A phenylalanine sits on a helix of the target, flanked by aliphatic side chains and surrounded by arginines, lysines and glutamates. The target was a helix-turn-helix protein from Acidaminococcaceae, and the binder a helical minibinder of 93 residues. All structures and binding changes described here were computational predictions, not observations.

Target sequence: MDILEKECRRIGLNIMFRRKELQMTQETLASLSGVSRSRISDIERGREVFKISSLMLIAEALQIDYRELLK

Starting binder: EEEEDGGTEEERQRRVRAAGLEAADILQPFFSAAQAGNIPSRREIRRVLRRIRRAFRRNGVSRRRLRETGMDDESLSKDVADRLREIRRRRNQ

Folding the sequences together gives this model.
């Protein structure tokens, strides 16, 4: 498994757990971020490389600096 | 672990955030192995959930807060099972 795939999976899990911390559904996150629910689901599962713009929109909706999602 | 959380709401939120980051670190290699074909047994699933539960306790997150955030054993077990089913589905293609 390549490094990019591992990093996307890690970031996706960080997104999922931050969303849970806020008691937010994937649909609510999609609504607040403007990123489709299906793409939110794919990102959380680490299924695709996502644009930095998508990550920044998601971080804003999650009320956190996007760099916290990279940890 | 007791139901009541100590400290300020900000401190409690920081503990949940730290717990989530640790849980993600535990789950990332678990799912990576499954994607590579090492499908976990029910025993291995229980073991990874126990590791996460211990991490939540180390971070001082109450059982009440875990339920509120969907990080309790039942919720995480469902999330893990759902993701493993998707991984298996994709591998069968």
């Amino acid at each position: 498994m390549d490094i990019l795939e591992k990093e996307c999976r890690r970031i996706g899990l960080n997104i999922m757990f931050r969303r849970k911390e806020l008691q937010m559904t994937q649909e609510t996150l999609a609504s607040l971020s403007g990123v489709s629910r299906s793409r939110i689901s794919d990102i959380e599962r680490g299924r695709e490389v996502f644009k930095i713009s998508s990550l920044m929109l998601i971080a804003e909706a999650l009320q956190i600096d996007y760099r916290e999602l990279l940890k | 672990e007791e139901e009541e959380d100590g400290g300020t709401e900000e401190e409690r939120q920081r503990r949940v955030r730290a717990a989530g980051l640790e849980a993600a670190d535990i789950l990332q290699p678990f799912f990576s192995a499954a994607q590579a074909g090492n499908i976990p047994s029910r025993r291995e699933i229980r073991r990874v959930l126990r590791r996460i539960r211990r991490a939540f306790r180390r971070n001082g997150v109450s059982r009440r807060r875990l339920r509120e955030t969907g990080m309790d054993d039942e919720s995480l077990s469902k999330d893990v099972a759902d993701r493993l089913r998707e991984i298996r589905r994709r591998r069968n293609q």

At the outset, the binder's first helix lay along the target's Arg9, Arg10, Leu13, Asn14 and Phe17. Its third helix and the following loop met the target's Lys20 and Glu21, while its fourth helix reached Lys20, Glu44, Arg45 and Arg47. Each candidate was made from the best design so far, the incumbent, and compared with it. Replacements always refer to the binder.

The first candidate, with A23Y, L27V and R83I, was predicted to impair binding severely. No reliable complex emerged. The binder's Ala23 and Leu27 had rested against the target's Phe17, with Leu27 also touching Leu13, and its Arg83 had hydrogen-bonded to the backbone of the target's Glu44. Tyrosine may have crowded the aromatic ring, valine shortened the reach, and isoleucine could not make that hydrogen bond. Their individual effects could not be separated.

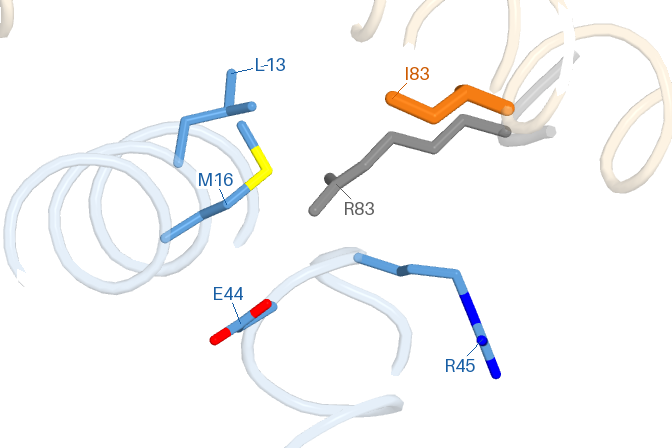
R83I near the target's Leu13, Met16, Glu44 and Arg45, with the old side chain gray, the new one orange and target residues blue. Throughout, dashed lines are the polar contacts of just the one model drawn; the text follows the consensus of the predictions, so the two can differ.

With L21Y and S32D on the binder, predicted affinity increased. In the first helix, Tyr21 kept leucine's contact with the target's Asn14, reached Lys71 and hydrogen-bonded to the backbone of Glu68. Asp32 turned serine's hydrogen bond with the target's Arg9 into a salt bridge and also touched Lys6. The binder's Asp25 gained a salt bridge to the target's Arg10. Charge complementarity was a plausible contributor, although neither replacement was tested alone. Both were carried forward.

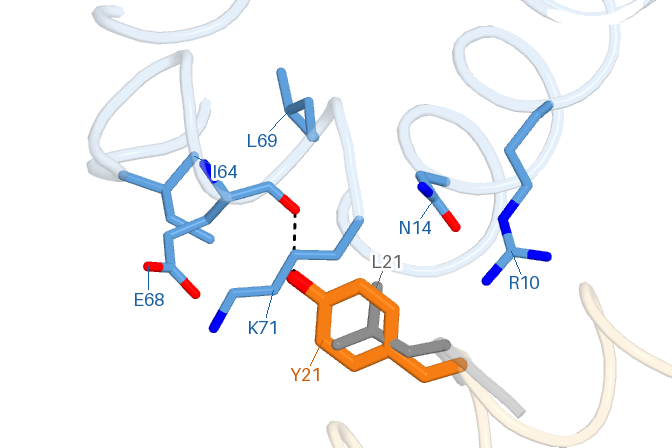
L21Y beside the target's Asn14, Glu68 and Lys71.

The binder bearing D79P and R83Q was modelled as engaging the target far less tightly than the incumbent, with no dependable placement. In the fourth helix, Asp79 had touched the target's Met16 and paired with Lys20, while Arg83 had lain against Leu13 and Arg45. Proline removed a charge and probably disturbed the helix, since it lacks a backbone amide hydrogen. Glutamine offered less reach than arginine.

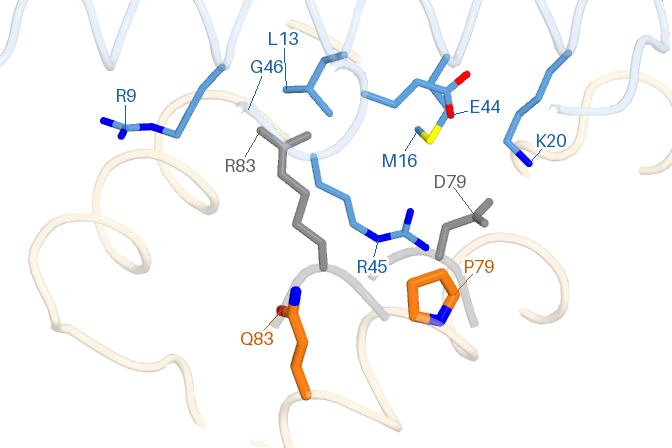
R83Q and D79P facing the target's Met16, Lys20, Glu44 and Arg45.

A24K appeared to leave predicted binding about the same. The binder's Ala24 had touched the target's Arg10, Leu13 and Phe17. Lysine kept the latter two and hydrogen-bonded to Asn14, and the binder's Arg90 gained a salt bridge with the target's Glu5. However, the binder's Tyr21 lost its contacts, so gains and losses may have cancelled. The position evidently had room for a flexible chain, but the incumbent stayed.

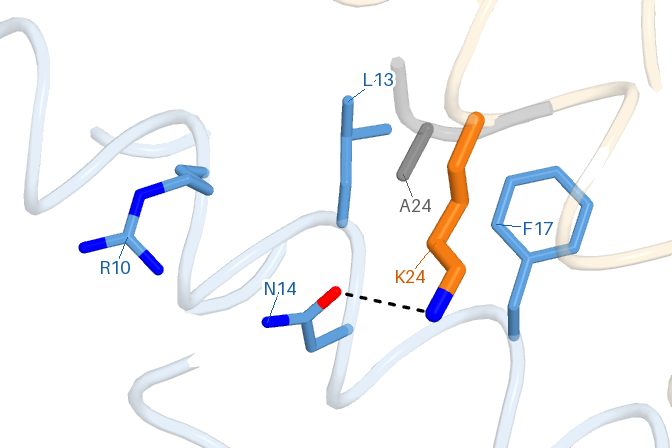
A24K among the target's Arg10, Leu13, Asn14 and Phe17.

For the candidate with R17Q, A23L and D79N, computed affinity fell sharply, and the complex could not be modelled with confidence. The binder's Arg17 had formed a salt bridge with the target's Glu21, despite lying near the like-charged Arg18, and its Asp79 had paired with Lys20. Neutral amides can hydrogen-bond but cannot supply those charge pairs. Leucine also added bulk where Ala23 had met the target's Phe17. Any of these could have mattered.

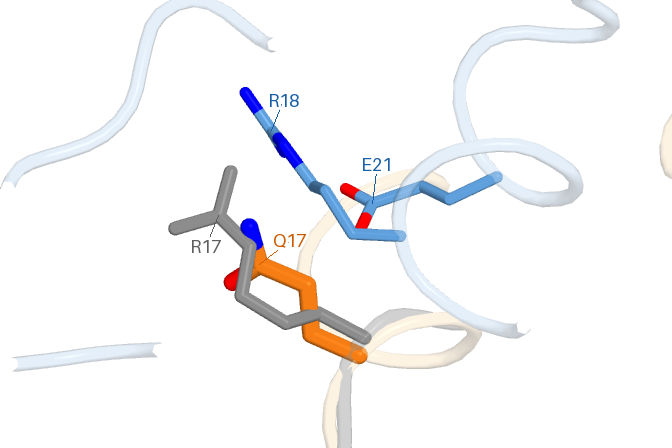
R17Q near the target's Arg18 and Glu21.

The binder bearing G20M, T69E and D79Y was expected to hold the target much more weakly than the incumbent. Its position on the target became uncertain. The binder's Gly20 had only grazed the target's Phe17, and methionine may have been too large there. Glutamate put a negative charge where Thr69, in the third helix, had touched the target's Lys20 and Glu21. Tyrosine gave up Asp79's salt bridge to that same lysine.

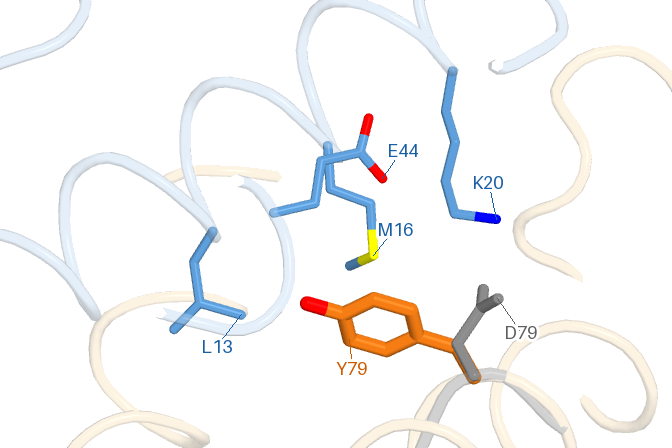
D79Y beside the target's Met16 and Lys20.

Y21L with E86Q was predicted to weaken binding greatly, and no trustworthy arrangement was found. Returning to leucine removed the hydroxyl available to bond with the backbone of the target's Glu68. Glutamine neutralized the binder's Glu86, which had lain against the target's Arg45. These contacts did not readily explain so large a loss, since the starting design had docked with leucine at position 21.

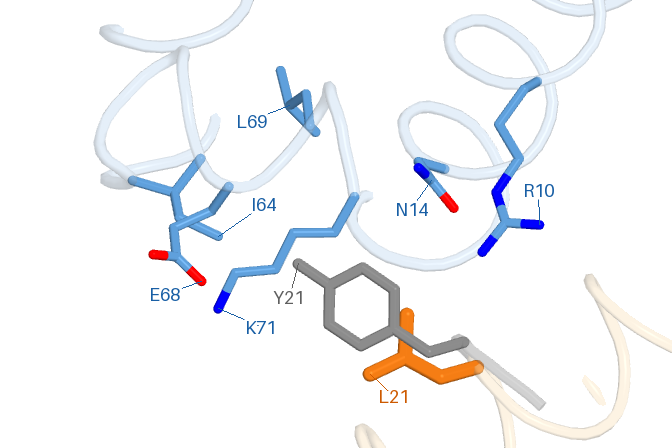
Y21L near the target's Asn14, Glu68 and Lys71.

With F31Y and T69R on the binder, modelled affinity dropped far below the incumbent's. The docking was too uncertain to interpret. The binder's Phe31 had rested on the target's Leu13, a nonpolar partner with nothing to offer a tyrosine hydroxyl. Arginine at position 69 could in principle have paired with the target's Glu21, but it also brought positive charge toward Lys20. Either replacement might have been responsible.

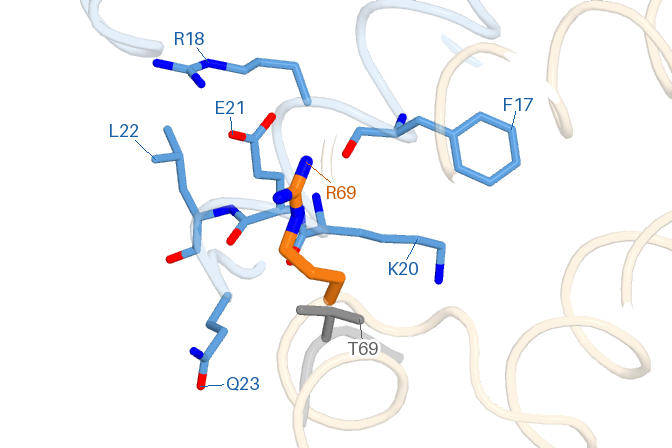
T69R near the target's Lys20, Glu21 and Gln23.

The candidate bearing L27R, D32N and T69Q was computed to engage the target far less tightly, without a credible bound geometry. Arginine introduced a charge where the binder's Leu27 had covered the target's Leu13 and Phe17, and burying an unpaired charge is generally costly. Asparagine removed Asp32's salt bridge to the target's Arg9, while glutamine lengthened the side chain beside Lys20 and Glu21. Blame could not be assigned to any one of them.

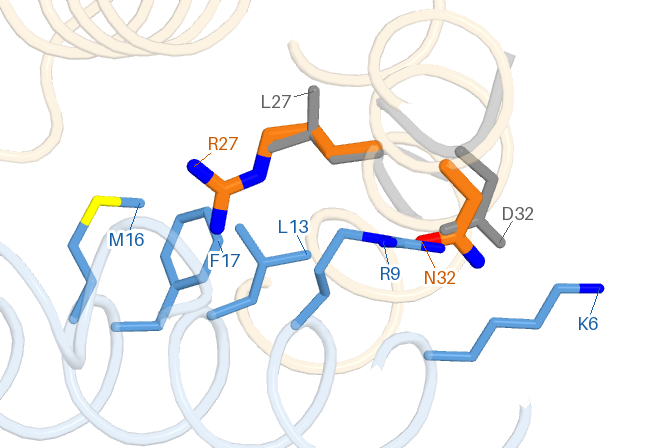
L27R and D32N facing the target's Lys6, Arg9, Leu13 and Phe17.

Q13F with R90N appeared, in the prediction, to impair binding severely. No convincing complex was obtained. Both positions had been peripheral: the binder's Gln13 just brushed the target's Glu21, and its Arg90 made only glancing contact around Arg45 and Arg47. Such slight contacts did not explain the result.

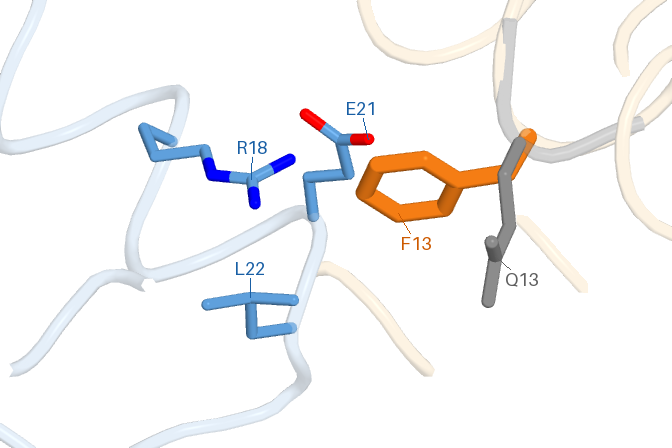
Q13F near the target's Arg18, Glu21 and Leu22.

With Q28M on the binder, predicted affinity rose. In the first helix, Gln28 had touched the target's Arg9 and Arg10 and hydrogen-bonded to the backbone of Lys6 and Arg10. Methionine gave up those bonds, lay against all these residues and extended to Leu13. Lysine and arginine have long hydrocarbon stems, so a flexible nonpolar chain probably suited this surface better than an amide did. The gain could be credited to this single replacement, which joined the incumbent.

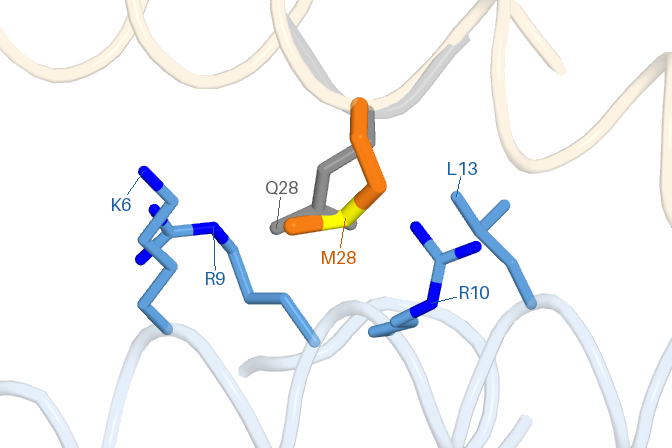
Q28M among the target's Lys6, Arg9, Arg10 and Leu13.

The binder bearing A24F and D32S was predicted to engage the target much less tightly than the incumbent and could not be placed reliably. Its Ala24 had sat against the target's Leu13 and Phe17, where a rigid ring may have fitted less easily than the flexible lysine tried earlier. Serine also surrendered Asp32's salt bridges with the target's Lys6 and Arg9, although the starting design had docked with serine there.

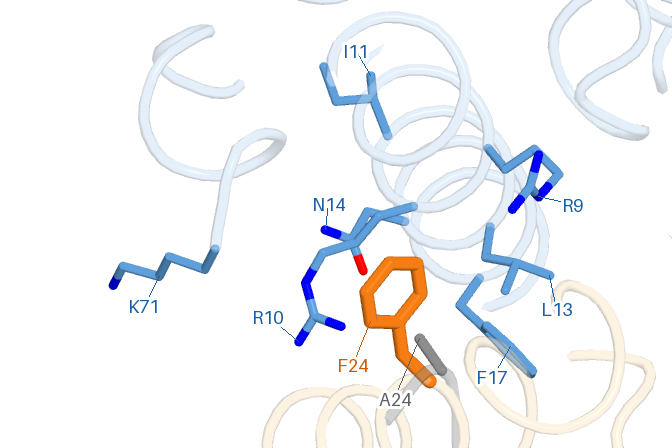
A24F beside the target's Arg10, Leu13, Asn14 and Phe17.

Q35I had essentially no effect on computed binding. Toward the end of the first helix, glutamine had touched the target's Met1, whereas isoleucine touched Arg9. The binder's Arg83 gained a hydrogen bond to the backbone of the target's Arg45 but lost contact with Met16. These looked like even exchanges, and the incumbent was retained.

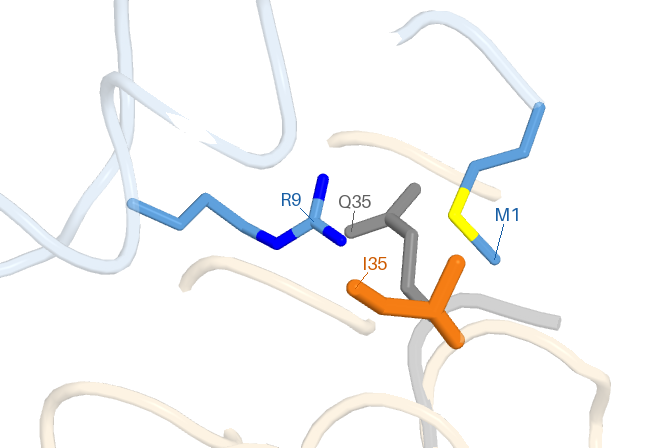
Q35I with the target's Met1 and Arg9.

For the candidate with R17M, E68L and E86I, expected affinity decreased steeply, and the predicted placement was doubtful. All three replacements exchanged charged side chains for nonpolar ones. The binder's Arg17 had paired with the target's Glu21, and its Glu86 with Arg47, while its Glu68 had scarcely reached Gln23. Losing salt bridges at both sites was a plausible cause.

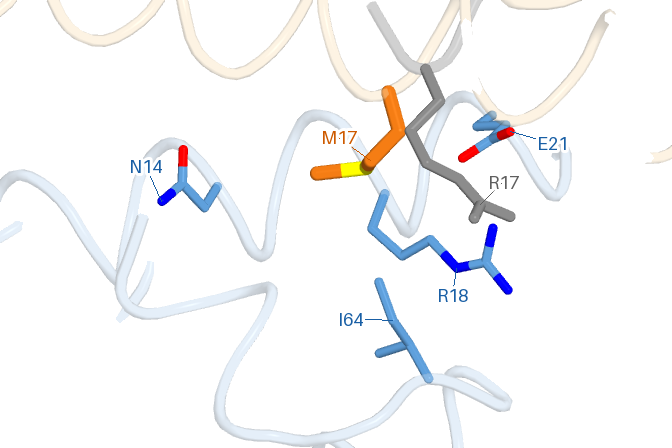
R17M near the target's Arg18, Glu21 and Ile64.

The binder bearing T69I and E86D was modelled as engaging the target more tightly than the incumbent. Ile69 touched the target's Gln23, where threonine had touched Lys20 and Glu21. In the fourth helix, the shorter Asp86 kept the salt bridge with the target's Arg47 and added one with Arg45. The binder's Asp82 also paired with Arg45, although its Arg85 now lay close to that positive charge. A better fit of acids to the target's arginines may have helped, but the isoleucine's share was unknown. Both replacements were kept.

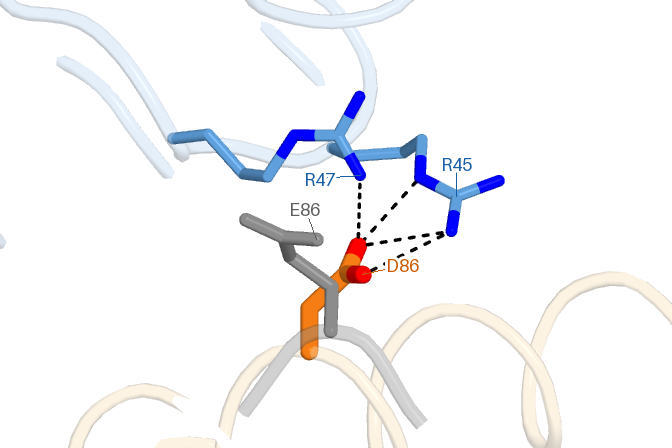
E86D beside the target's Arg45 and Arg47.

G20W with L27Y was predicted to damage binding badly, leaving no well-defined complex. The binder's Gly20 had lain at the edge of the target's Phe17, and its Leu27 had covered both Phe17 and Leu13. Large aromatic rings at these positions may have held the first helix away from the target. A nearby phenylalanine did not guarantee room for stacking.

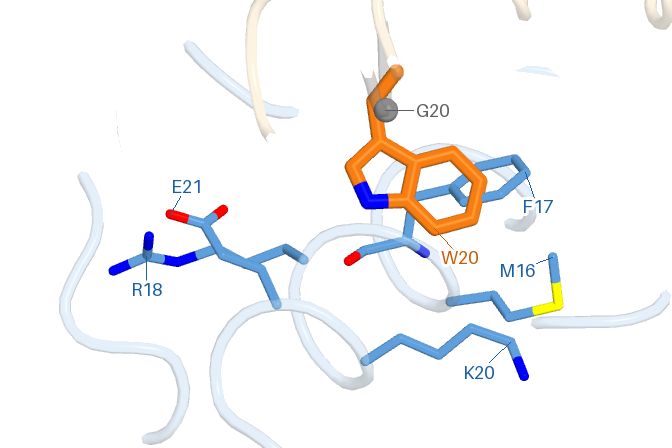
G20W near the target's Phe17, Lys20 and Glu21.

With R17K, A23L and I69F on the binder, computed affinity declined greatly, and confidence in the docking was lost. Lysine preserved the charge that had paired with the target's Glu21, though with a shorter reach. Phenylalanine enlarged the side chain next to the target's Gln23, and leucine again replaced the alanine against Phe17. Every enlargement of Ala23 had accompanied a large predicted loss, which suggested limited space, but none was tested alone.

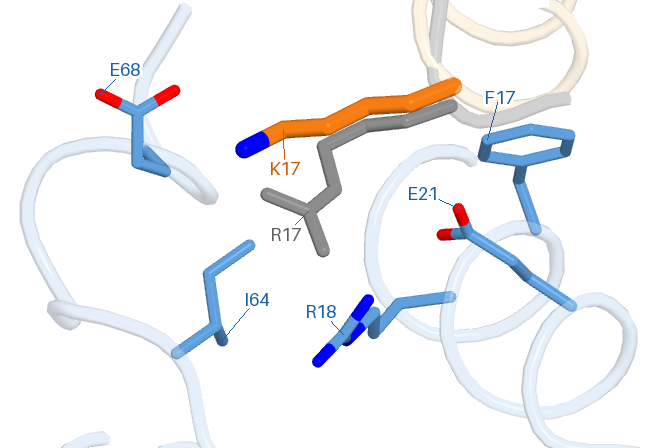
R17K near the target's Arg18 and Glu21.

The candidate bearing G20S, Y21L and A24V was predicted to engage the target more tightly than the incumbent. Ser20 settled against the target's Phe17 and hydrogen-bonded to Glu21. Val24 touched the target's Arg10, Leu13, Asn14 and Phe17, where alanine had by then touched only Phe17. Leu21 lost tyrosine's hydrogen bond and only skimmed the target's Asn14 and Lys71, so the tyrosine was dispensable in this setting. Modest growth around Phe17 probably filled space without crowding, though no replacement was isolated. All three were adopted.

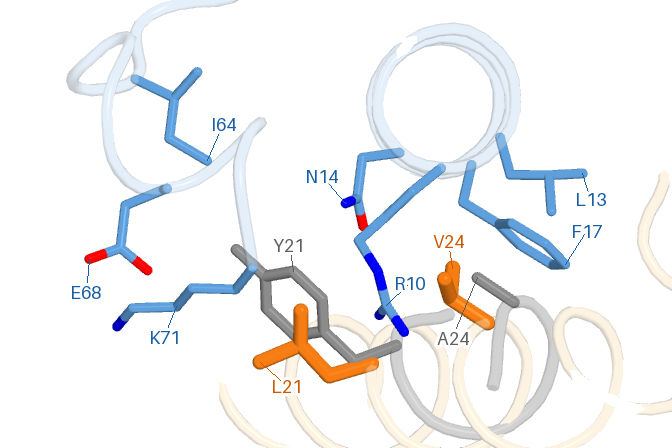
A24V and Y21L facing the target's Leu13, Asn14, Phe17 and Lys71.

That candidate was the best design overall, with a confidently modelled interface and far better predicted binding than the start. It carried G20S, A24V, Q28M, S32D, T69I and E86D, while position 21 had returned to leucine.

Final binder: EEEEDGGTEEERQRRVRAASLEAVDILMPFFDAAQAGNIPSRREIRRVLRRIRRAFRRNGVSRRRLREIGMDDESLSKDVADRLRDIRRRRNQ

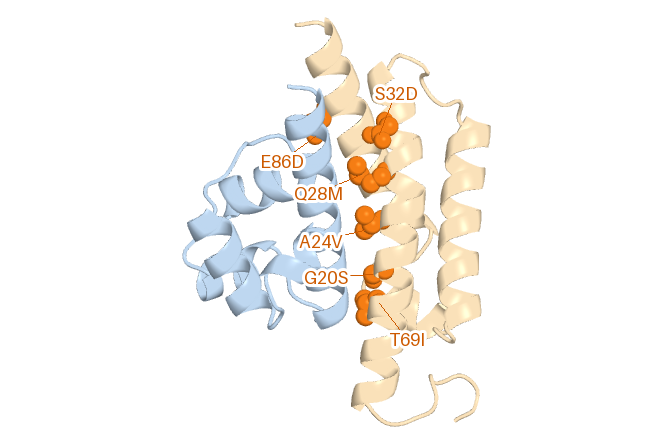
The final complex, with the target pale blue, the binder pale orange and side chains that differ from the start as orange spheres.

The predictions favored a closely fitted, mostly nonpolar cover for the target's Leu13 and Phe17. The binder supplied it with small Ser20 and Ala23, compact Val24, and hydrophobic Leu27, Phe31, Met71 and Leu76. Flexible Met28, lying along the target's basic side chains and reaching Leu13, was the only gain traced to one replacement.

Around this patch, the favored designs matched charges. The binder's Asp25 faced the target's Arg10, Asp32 faced Arg9, Asp79 faced Lys20, Asp82 and Asp86 faced Arg45, and Asp86 also reached Arg47. The binder's Arg17 paired with the target's Glu21, its Arg83 bonded to the backbone of Glu44, and its Ile69 rested on Gln23. The predictions argued against aromatic bulk at binder positions 20, 23, 24 and 27, a charge at 27, proline in the fourth helix, and removal of the salt-bridging charges. Those cautions came from combined replacements, so they were weaker evidence about any single position.